Design review: a minibinder against a glyoxalase/bleomycin resistance/dioxygenase family protein from Gammaproteobacteria

The surface covered by this binder centers on one strand of the target, rich in acidic side chains but with a leucine and a valine among them. Around it lie more acids, a lysine, an arginine and a tryptophan. The binder, a minibinder of 89 residues, lays a strand of its own against that strand and packs a long helix beside it. Everything here about structure or binding is a computational prediction; no experimental measurement stands behind it.

Target sequence, possibly one domain of the full protein: MNKTHISLDVRNLDAALAFYRNFLQAEPAKVRPGYANFELDNPPLKLALNQANEGSVSHLGVQVADREAVFQSIERLQAAGLETLVETDTDCCHAVQDKVWIADPDGHRWEVFVVKGDAHNPEAEPCDCSCSA
Starting binder sequence: GRSLTRRHRGYRITVEAEDAEVEVDGNTLIVRALLRIRIRDPDGDEEVFPRNIEIVSPYDPDREDPEEVAERKMEEALEAIMDQVEQRL

Predicted complex (target, then binder):
Amino acid sequence: MNKTHISLDVRNLDAALAFYRNFLQAEPAKVRPGYANFELDNPPLKLALNQANEGSVSHLGVQVADREAVFQSIERLQAAGLETLVETDTDCCHAVQDKVWIADPDGHRWEVFVVKGDAHNPEAEPCDCSCSA
Amino acid sequence: GRSLTRRHRGYRITVEAEDAEVEVDGNTLIVRALLRIRIRDPDGDEEVFPRNIEIVSPYDPDREDPEEVAERKMEEALEAIMDQVEQRL
Repeated sequence: MNKTHISLDVRNLDAALAFYRNFLQAEPAKVRPGYANFELDNPPLKLALNQANEGSVSHLGVQVADREAVFQSIERLQAAGLETLVETDTDCCHAVQDKVWIADPDGHRWEVFVVKGDAHNPEAEPCDCSCSA
Repeated sequence: GRSLTRRHRGYRITVEAEDAEVEVDGNTLIVRALLRIRIRDPDGDEEVFPRNIEIVSPYDPDREDPEEVAERKMEEALEAIMDQVEQRL
């Protein structure tokens, strides 16, 4: 498994950024209005900060390496009798599972997800344009 | 279809479920739908994103009506998807 994902709602993004820069000894990987994140390799962490009216944990996750890992997680979770919400990305005419959500008994949401790779995919096959049906 | 609309930071977000299907397999309920996620930015420009979802839930066929459970699960899914969309704006 690749990275733990933690998504937090924070009341003051600038204050949170100052805290996490110090705590993580790192600069944010992305900063935009109302949002920032950190990506670390050690520990493997993707931390998202969302500006909101209240401070809380928004959701949690596990970023995995590829879609096969997402598929294997879905199968395991469903075989264990857990309720799953699967989201499928459409790559032209094909459905590709890219994340699954589960909730623990207290309602904490976890996503197991793959980050879309770079935009370059030299093996991508041309979509049959008639598949819009 | 079922839909949910919220306003967030000047955006208007609509999540609408289309082509909802309910399947029962023993003690398992499966709900599938195509979601259309409509995001109108503060300048009035709009983008629409399709997302297929599949909810797989254990349920008790002796005690529960599958249509009632599916309706509730769809409502919960739309709320969850809406929450995620809001976070990314």

In the starting model, the backbones of binder residues Asn52, Glu54 and Val56 pair with target Thr88, Val86 and Thr84. Between them, binder Ile53 packs on target Leu85, joined from the helix by Ala77. Charge does much of the rest: binder Arg51 forms salt bridges with target Glu87, Asp89 and Asp98, and binder Lys73 forms one with target Glu83. Further along the helix, Ile81 packs on Glu87 and Gln84 on Trp101, while Gln87 hydrogen-bonds to Ser58 and His59.

The first trial is Arg88Val, near the end of the binder's helix. Arg88 hydrogen-bonds to target Arg32 through its backbone, while its side chain sits near the like-charged Lys99. Arg88Val, when placed in the best design so far, is predicted to leave binding to the target where it was. Val88 makes no steady contact, and Gln84 picks up a hydrogen bond to Glu87. Relief from the repulsion near Lys99 may offset the lost backbone bond. The starting design stays in place.

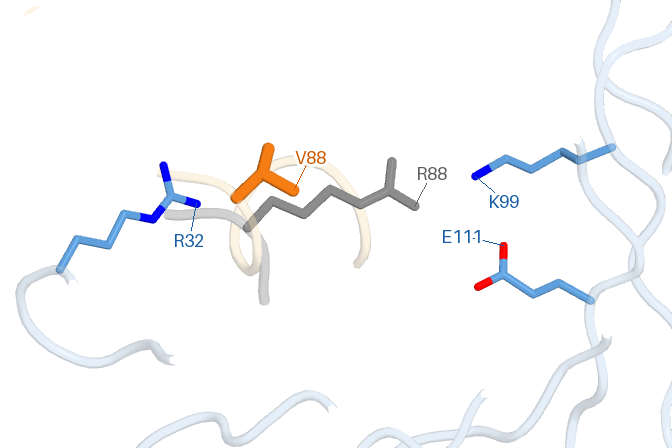
Arg88Val on the binder, with target Arg32, Lys99 and Glu111; the old side chain is gray, the new one orange and the target's residues blue. In every panel, a dashed line is a polar contact in that particular model; the text counts only contacts that most of the models share.

The second trial is Pro50His/Gln84Glu. Pro50, at the start of the binding strand, has no steady target contact; Gln84, on the helix, packs on target Trp101. Introduced into the best design so far, the pair is predicted to produce a large gain in binding to the target. His50 still touches nothing steadily, but Glu84 forms a salt bridge with Lys99, despite lying close to the like-charged Glu87. Arg51 loses its bridge to Asp98 and Gln87 its bond to His59. The new charge pairing is a likely contributor, though this trial cannot separate the two mutations. Both are carried forward.

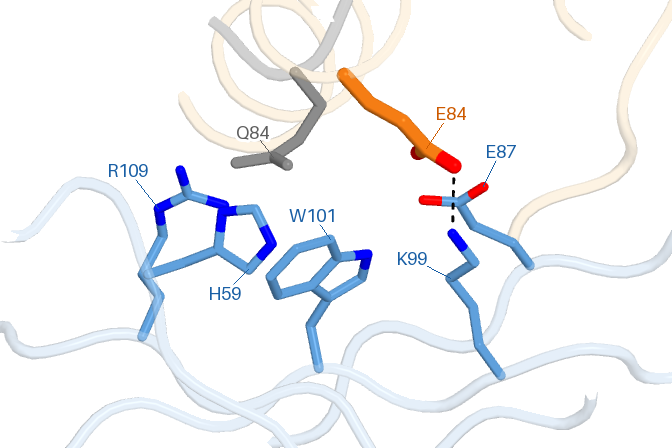
Gln84Glu on the binder's helix, with target His59, Glu87, Lys99, Trp101 and Arg109.

Next comes Glu84Asp, which keeps the charge but shortens the side chain that bridges to Lys99. Here is what it does to this binder: it is predicted to lower affinity. Asp84 keeps the bridge and packs on Trp101, Arg51 regains Asp98, and Ile55 packs on Leu85. Most of these changes look helpful, so the contacts explain the loss poorly; one possible cost is that Asp84 now lies near a second acid, Glu111, as well as Glu87. Glu84 stays.

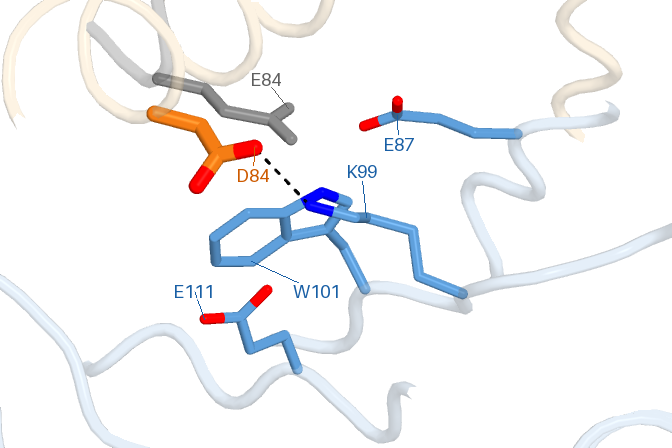
Glu84Asp on the binder, with target Glu87, Lys99, Trp101 and Glu111.

The fourth trial is Val56Arg/Leu89Thr. Val56 packs on target Gln78 and pairs through its backbone with Thr84; Leu89, the last residue, offers a backbone hydrogen bond to Arg32. Val56Arg/Leu89Thr, when placed in the best design so far, is predicted to leave binding where it was. Arg56 keeps both of Val56's contacts, Thr89 has none that is steady, and Glu84 now also packs on Lys99. Position 56 probably tolerates the swap because its backbone pairing survives. Neither mutation is kept.

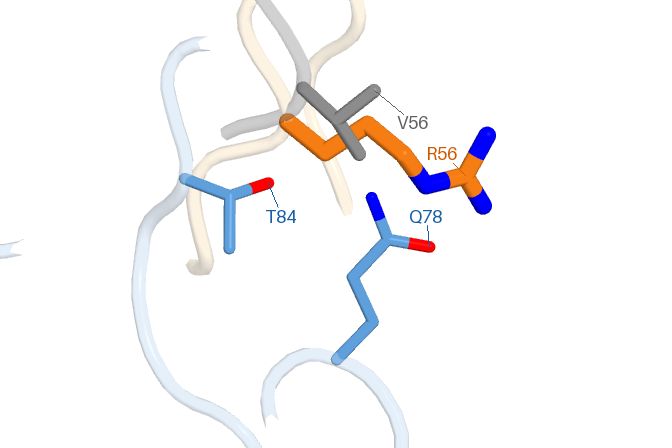
Val56Arg on the binder's strand, with target Gln78 and Thr84.

Leu89Gln then tests the chain end alone, where the backbone bond to Arg32 is the only contact. Introduced into the best design so far, it is predicted to produce no net change in binding. Gln89 merely grazes Arg32, which suggests that this terminal bond contributes little. Leu89 remains.

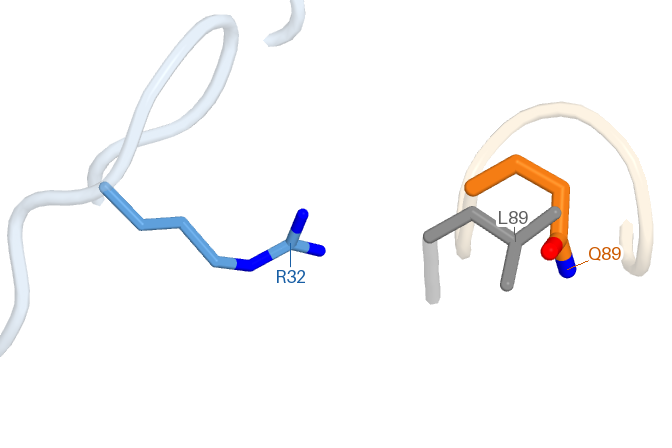
Leu89Gln at the end of the binder, with target Arg32.

The sixth trial is His50Ile/Ile55Ala. His50 still lacks a steady contact, while Ile55 lightly touches target Glu83, Thr84 and Leu85. Here is what the pair does to this binder: it is predicted to lower affinity by a large margin. Ile50 gains no steady contact, and Ala55 keeps only light touches on Thr84 and Leu85. Pro58 now packs on Gly81, but Arg51 no longer packs on Glu87, nor Lys73 on Glu83. The smaller side chain at 55 probably covers less of the target, though the two mutations are not separated. Both are dropped.

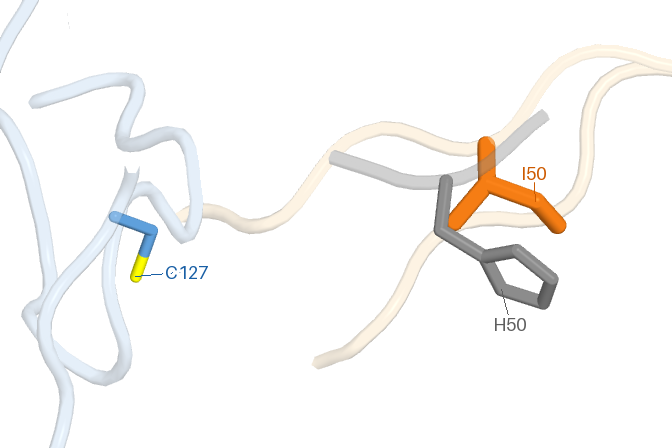
His50Ile on the binder's strand, with target Cys127.

Ile53Leu/Lys73Ile follows. Ile53 packs on target Leu85; Lys73 packs on Glu83 and forms a salt bridge with it. Ile53Leu/Lys73Ile, when placed in the best design so far, is predicted to shift binding unfavorably. Leu53 still packs on Leu85, but Ile73 only brushes Glu83, and Ala77 loses its packing on Leu85. Gains elsewhere, including Ile55 on Glu83 and a Gln87 bond to His59, do not make up for this. The lost positive charge beside Glu83 is a plausible cause, unproven because the mutations came together. The best design is unchanged.

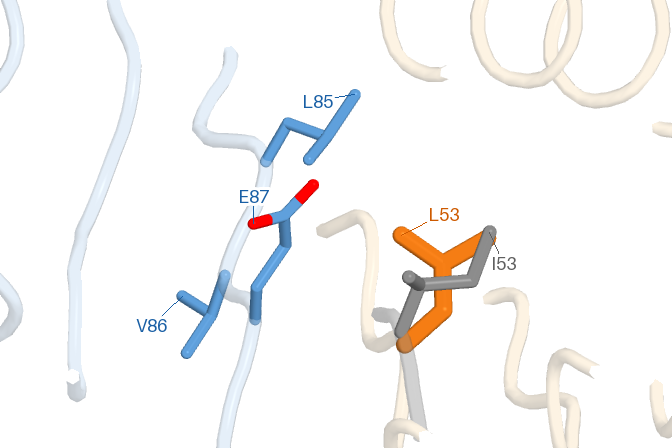
Ile53Leu on the binder's strand, with target Leu85, Val86 and Glu87.

The eighth trial is Ile81Glu/Gln87Thr, both on the helix. Ile81 packs on target Glu87. Gln87 packs on Asn50, hydrogen-bonds to Ser58 and offers a backbone bond to Arg32. Introduced into the best design so far, the pair is predicted to produce a loss in binding. Glu81 sits beside the like-charged Glu87, and Thr87 keeps only the packing on Asn50. Ile55 packs more firmly on Glu83 and Leu85, while Ala77 leaves Leu85. Setting an acid against an acid probably hurts, but the lost hydrogen bonds may matter too. Ile81 and Gln87 stay.

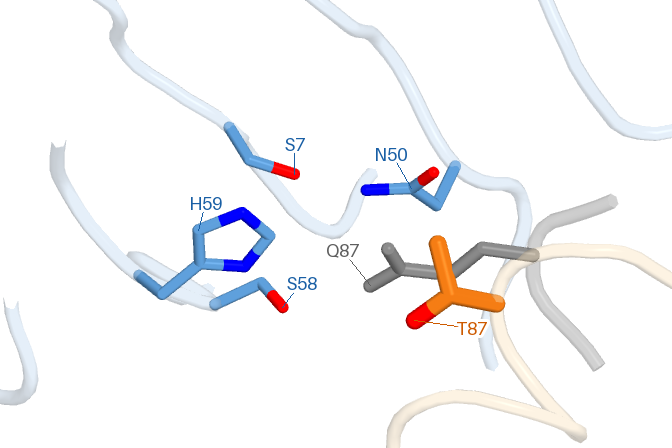
Gln87Thr on the binder's helix, with target Ser7, Asn50, Ser58 and His59.

Glu54Val/Ile55Glu changes two neighbors in the middle of the strand. Glu54 pairs by backbone with target Val86, and Ile55 lightly touches Glu83, Thr84 and Leu85. Here is what the pair does to this binder: it is predicted to lower affinity by a large margin. The model no longer settles on a trustworthy arrangement, so new contacts cannot be read. An acid at 55 would be a poor match for nearby Glu83, which may be part of the reason. Both mutations are discarded.

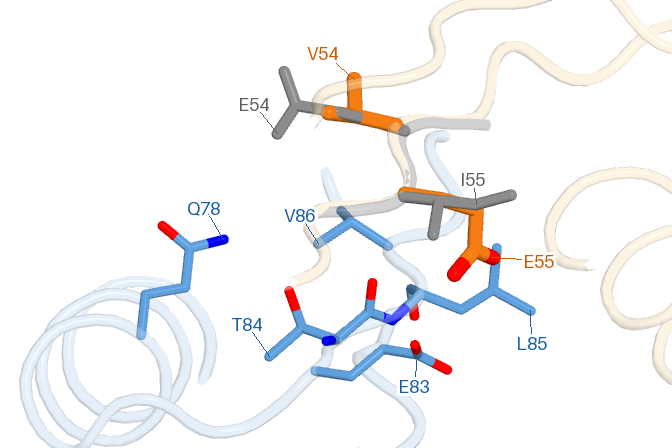
Glu54Val/Ile55Glu laid onto the earlier design's pose, with target Gln78, Glu83, Thr84, Leu85 and Val86.

The tenth trial, Glu84Val, removes the charge that bridges to Lys99. Glu84Val, when placed in the best design so far, is predicted to shift binding unfavorably. Val84 packs on Trp101 instead. Arg51 regains Asp98, Ala80 packs on Arg109 and Gln87 bonds to Ser7, yet none of this compensates. Lys99 has probably lost a valuable partner, which fits Glu84 having helped in the second trial. Glu84 is retained.

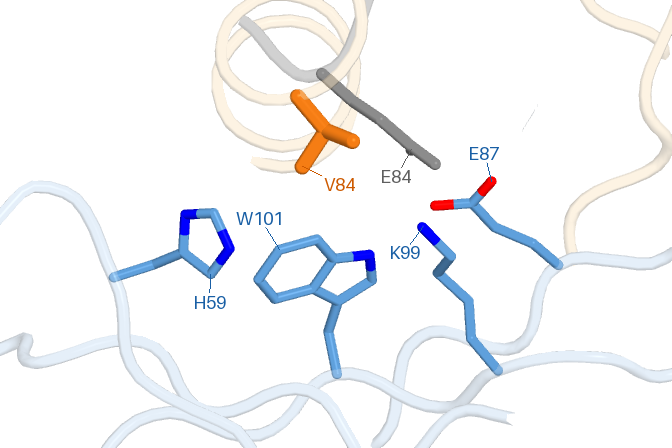
Glu84Val on the binder's helix, with target His59, Glu87, Lys99 and Trp101.

Asn52Arg comes next, at a strand position whose backbone pairs with target Thr88. Introduced into the best design so far, it is predicted to produce a plain gain in binding. Arg52 keeps the pairing and also packs on Thr90. Nearby, His50 hydrogen-bonds to Asp91, and Arg51 regains its bridge to Asp98 while coming close to the like-charged Lys116. The longer side chain probably helps by covering more of the target. Asn52Arg is carried forward.

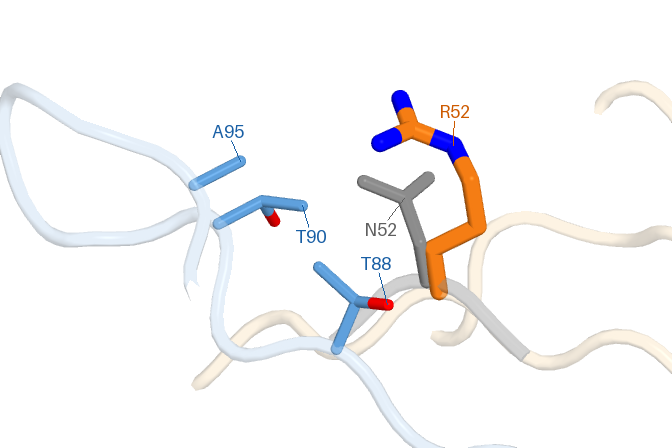
Asn52Arg on the binder's strand, with target Thr88, Thr90 and Ala95.

Leu89Gln is now tried again in this new setting, where Leu89 has no steady contact. Here is what it does to this binder: it is predicted to keep affinity unchanged. Gln89 makes no steady contact either, and Arg51 moves out of range of Lys116. A residue that touches so little has little to lose. Leu89 stays.

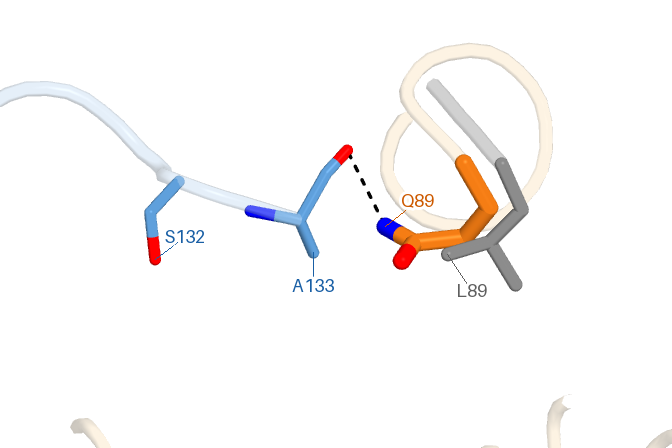
Leu89Gln in the newer design, with target Ser132 and Ala133.

The thirteenth trial is Phe49Ala/Ser57Leu. Phe49 lightly touches target Asp91, while Ser57 hydrogen-bonds to Glu83 and packs on it. Phe49Ala/Ser57Leu, when placed in the best design so far, is predicted to leave binding where it was. Ala49 touches Asp91 just as lightly; Leu57 keeps the packing but not the hydrogen bond. His50 pairs by backbone with Thr90, and Pro58 stops packing on Glu83. Leu57's retained packing may cushion the lost bond. Neither mutation is adopted.

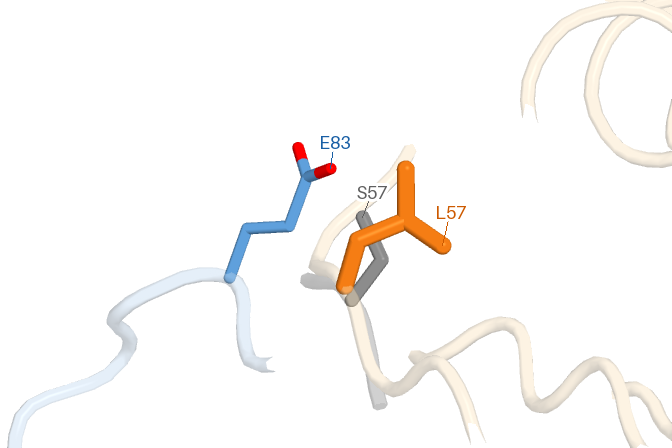
Ser57Leu from the Phe49Ala/Ser57Leu pair, with target Glu83.

Ser57Leu is then tested alone, against the same hydrogen bond and packing on Glu83. Introduced into the best design so far, it is predicted to produce no net change in binding. Leu57 again packs without the bond, Pro58 again leaves Glu83, and Arg51 is no longer near Lys116. The serine's hydrogen bond therefore seems dispensable. Ser57 remains.

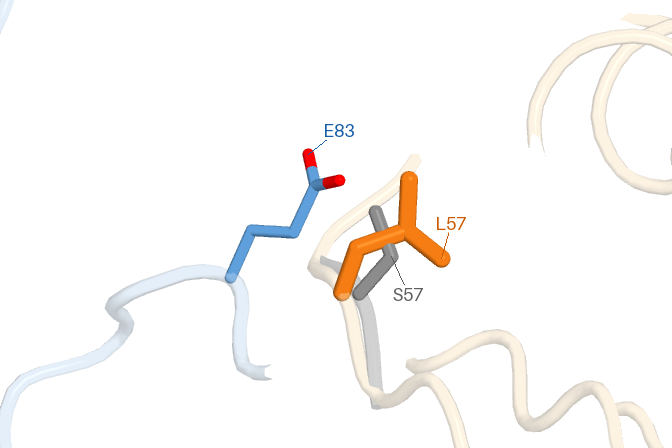
Ser57Leu alone on the binder, with target Glu83.

The next trial is Arg51Asn/Ile53Phe. Arg51 packs on target Glu87, bridges to Glu87 and Asp98, and lies near Lys116; Ile53 packs on Leu85. Here is what the pair does to this binder: it is predicted to lower affinity. Asn51 packs on Thr88 but forms no salt bridge, while Phe53 still packs on Leu85. His50 pairs by backbone with Asp91, and Arg88 loses its backbone bond to Arg32. Losing a positive charge among acids is the likeliest cost, though Phe53 may share the blame. Both originals stay.

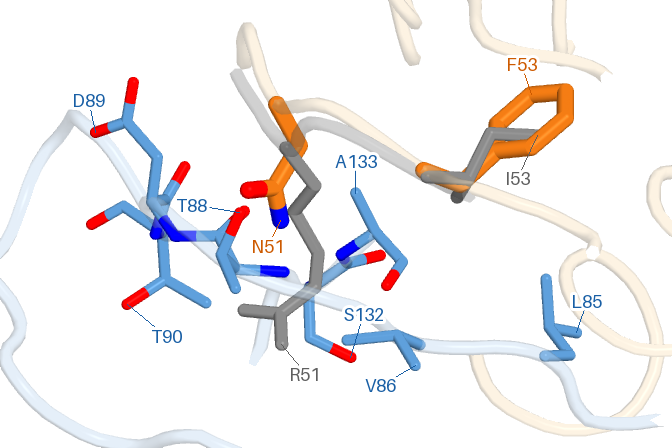
Arg51Asn/Ile53Phe on the binder's strand, with target Leu85, Val86, Thr88, Asp89, Thr90, Ser132 and Ala133.

Arg88Asn returns to the helix end, where the backbone bonds to Arg32. Arg88Asn, when placed in the best design so far, is predicted to leave binding where it was. Asn88 keeps that bond, and Arg51 moves away from Lys116. The arginine side chain probably contributes little here. Arg88 stays.

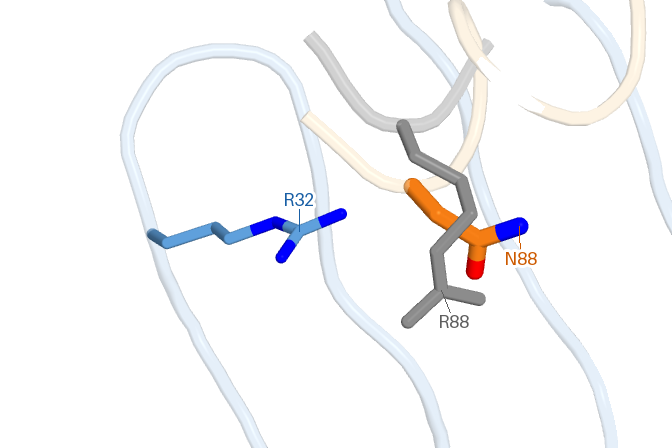
Arg88Asn on the binder's helix, with target Arg32.

Tyr59Phe/Arg88Asn adds a change at Tyr59, a loop residue with no steady target contact. Introduced into the best design so far, the pair is predicted to produce no net change in binding. Phe59 also lacks steady contact, Asn88 again keeps the bond to Arg32, and Arg51 again leaves Lys116. Dropping a hydroxyl that meets nothing on the target would be expected to matter little. The design stands.

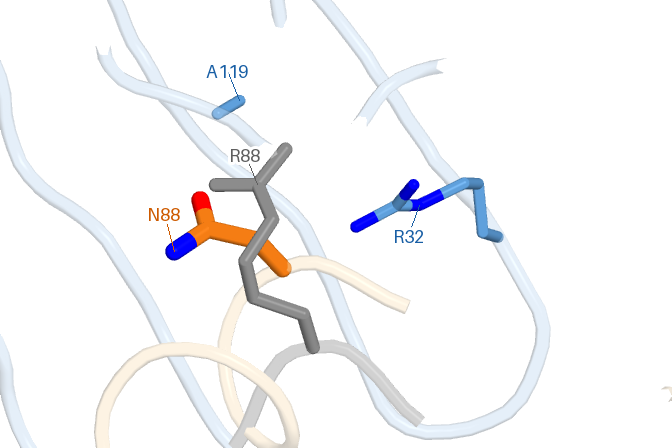
Arg88Asn from the Tyr59Phe/Arg88Asn pair, with target Arg32 and Ala119.

The eighteenth trial is Ile53Thr/Ile55Val, where both isoleucines pack on target Leu85. Here is what the pair does to this binder: it is predicted to lower affinity. Thr53 and Val55 still pack on Leu85, and Val55 adds Glu83, but Ala77 leaves Leu85 and His50 loses its hydrogen bonds to Asp91. Smaller side chains, one of them more polar, probably cover Leu85 less well. Neither is kept.

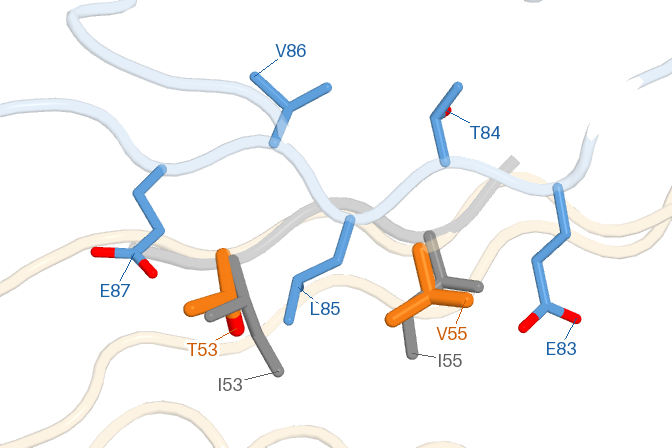
Ile53Thr/Ile55Val on the binder's strand, with target Glu83, Thr84, Leu85, Val86 and Glu87.

The best design overall is therefore the start plus Pro50His, Gln84Glu and Asn52Arg, with a large predicted gain over the starting binder.

Final binder sequence: GRSLTRRHRGYRITVEAEDAEVEVDGNTLIVRALLRIRIRDPDGDEEVFHRRIEIVSPYDPDREDPEEVAERKMEEALEAIMDEVEQRL

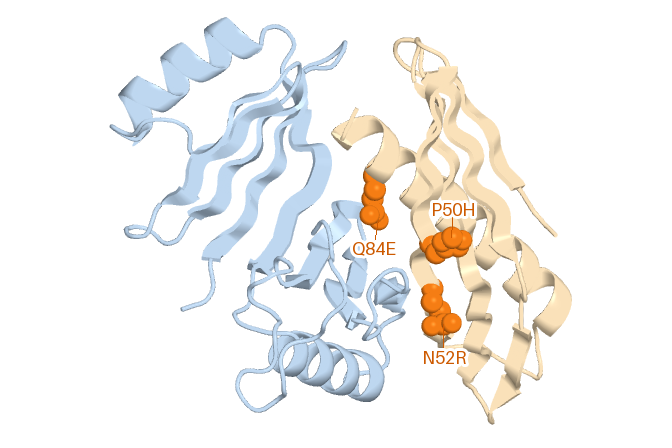
The whole final complex, target in pale blue and binder in pale orange, with the side chains that differ from the start shown as orange spheres.

What the predictions favor is a strand that pairs with target residues 84 to 88, carrying aliphatic side chains at binder positions 53 and 55 over Leu85. Isoleucine is the best seen at both, although every alternative there was tried alongside another mutation. Positive charge suits the acidic surroundings: arginine at 51 faces Glu87 and Asp98, and lysine at 73 faces Glu83, again with the doubt that comes from paired trials. At 52, a long arginine is favored on its own evidence. At 84, glutamate facing Lys99 is favored over both aspartate and valine, each tested singly, so both charge and length seem to count. The helix should probably keep isoleucine at 81 and glutamine at 87, and avoid an acid beside Glu87. The value of histidine at 50 remains unresolved. Positions 57, 88 and 89 tolerate change, as 56 and 59 appear to, so they offer room for other needs but little predicted gain from the swaps tried here.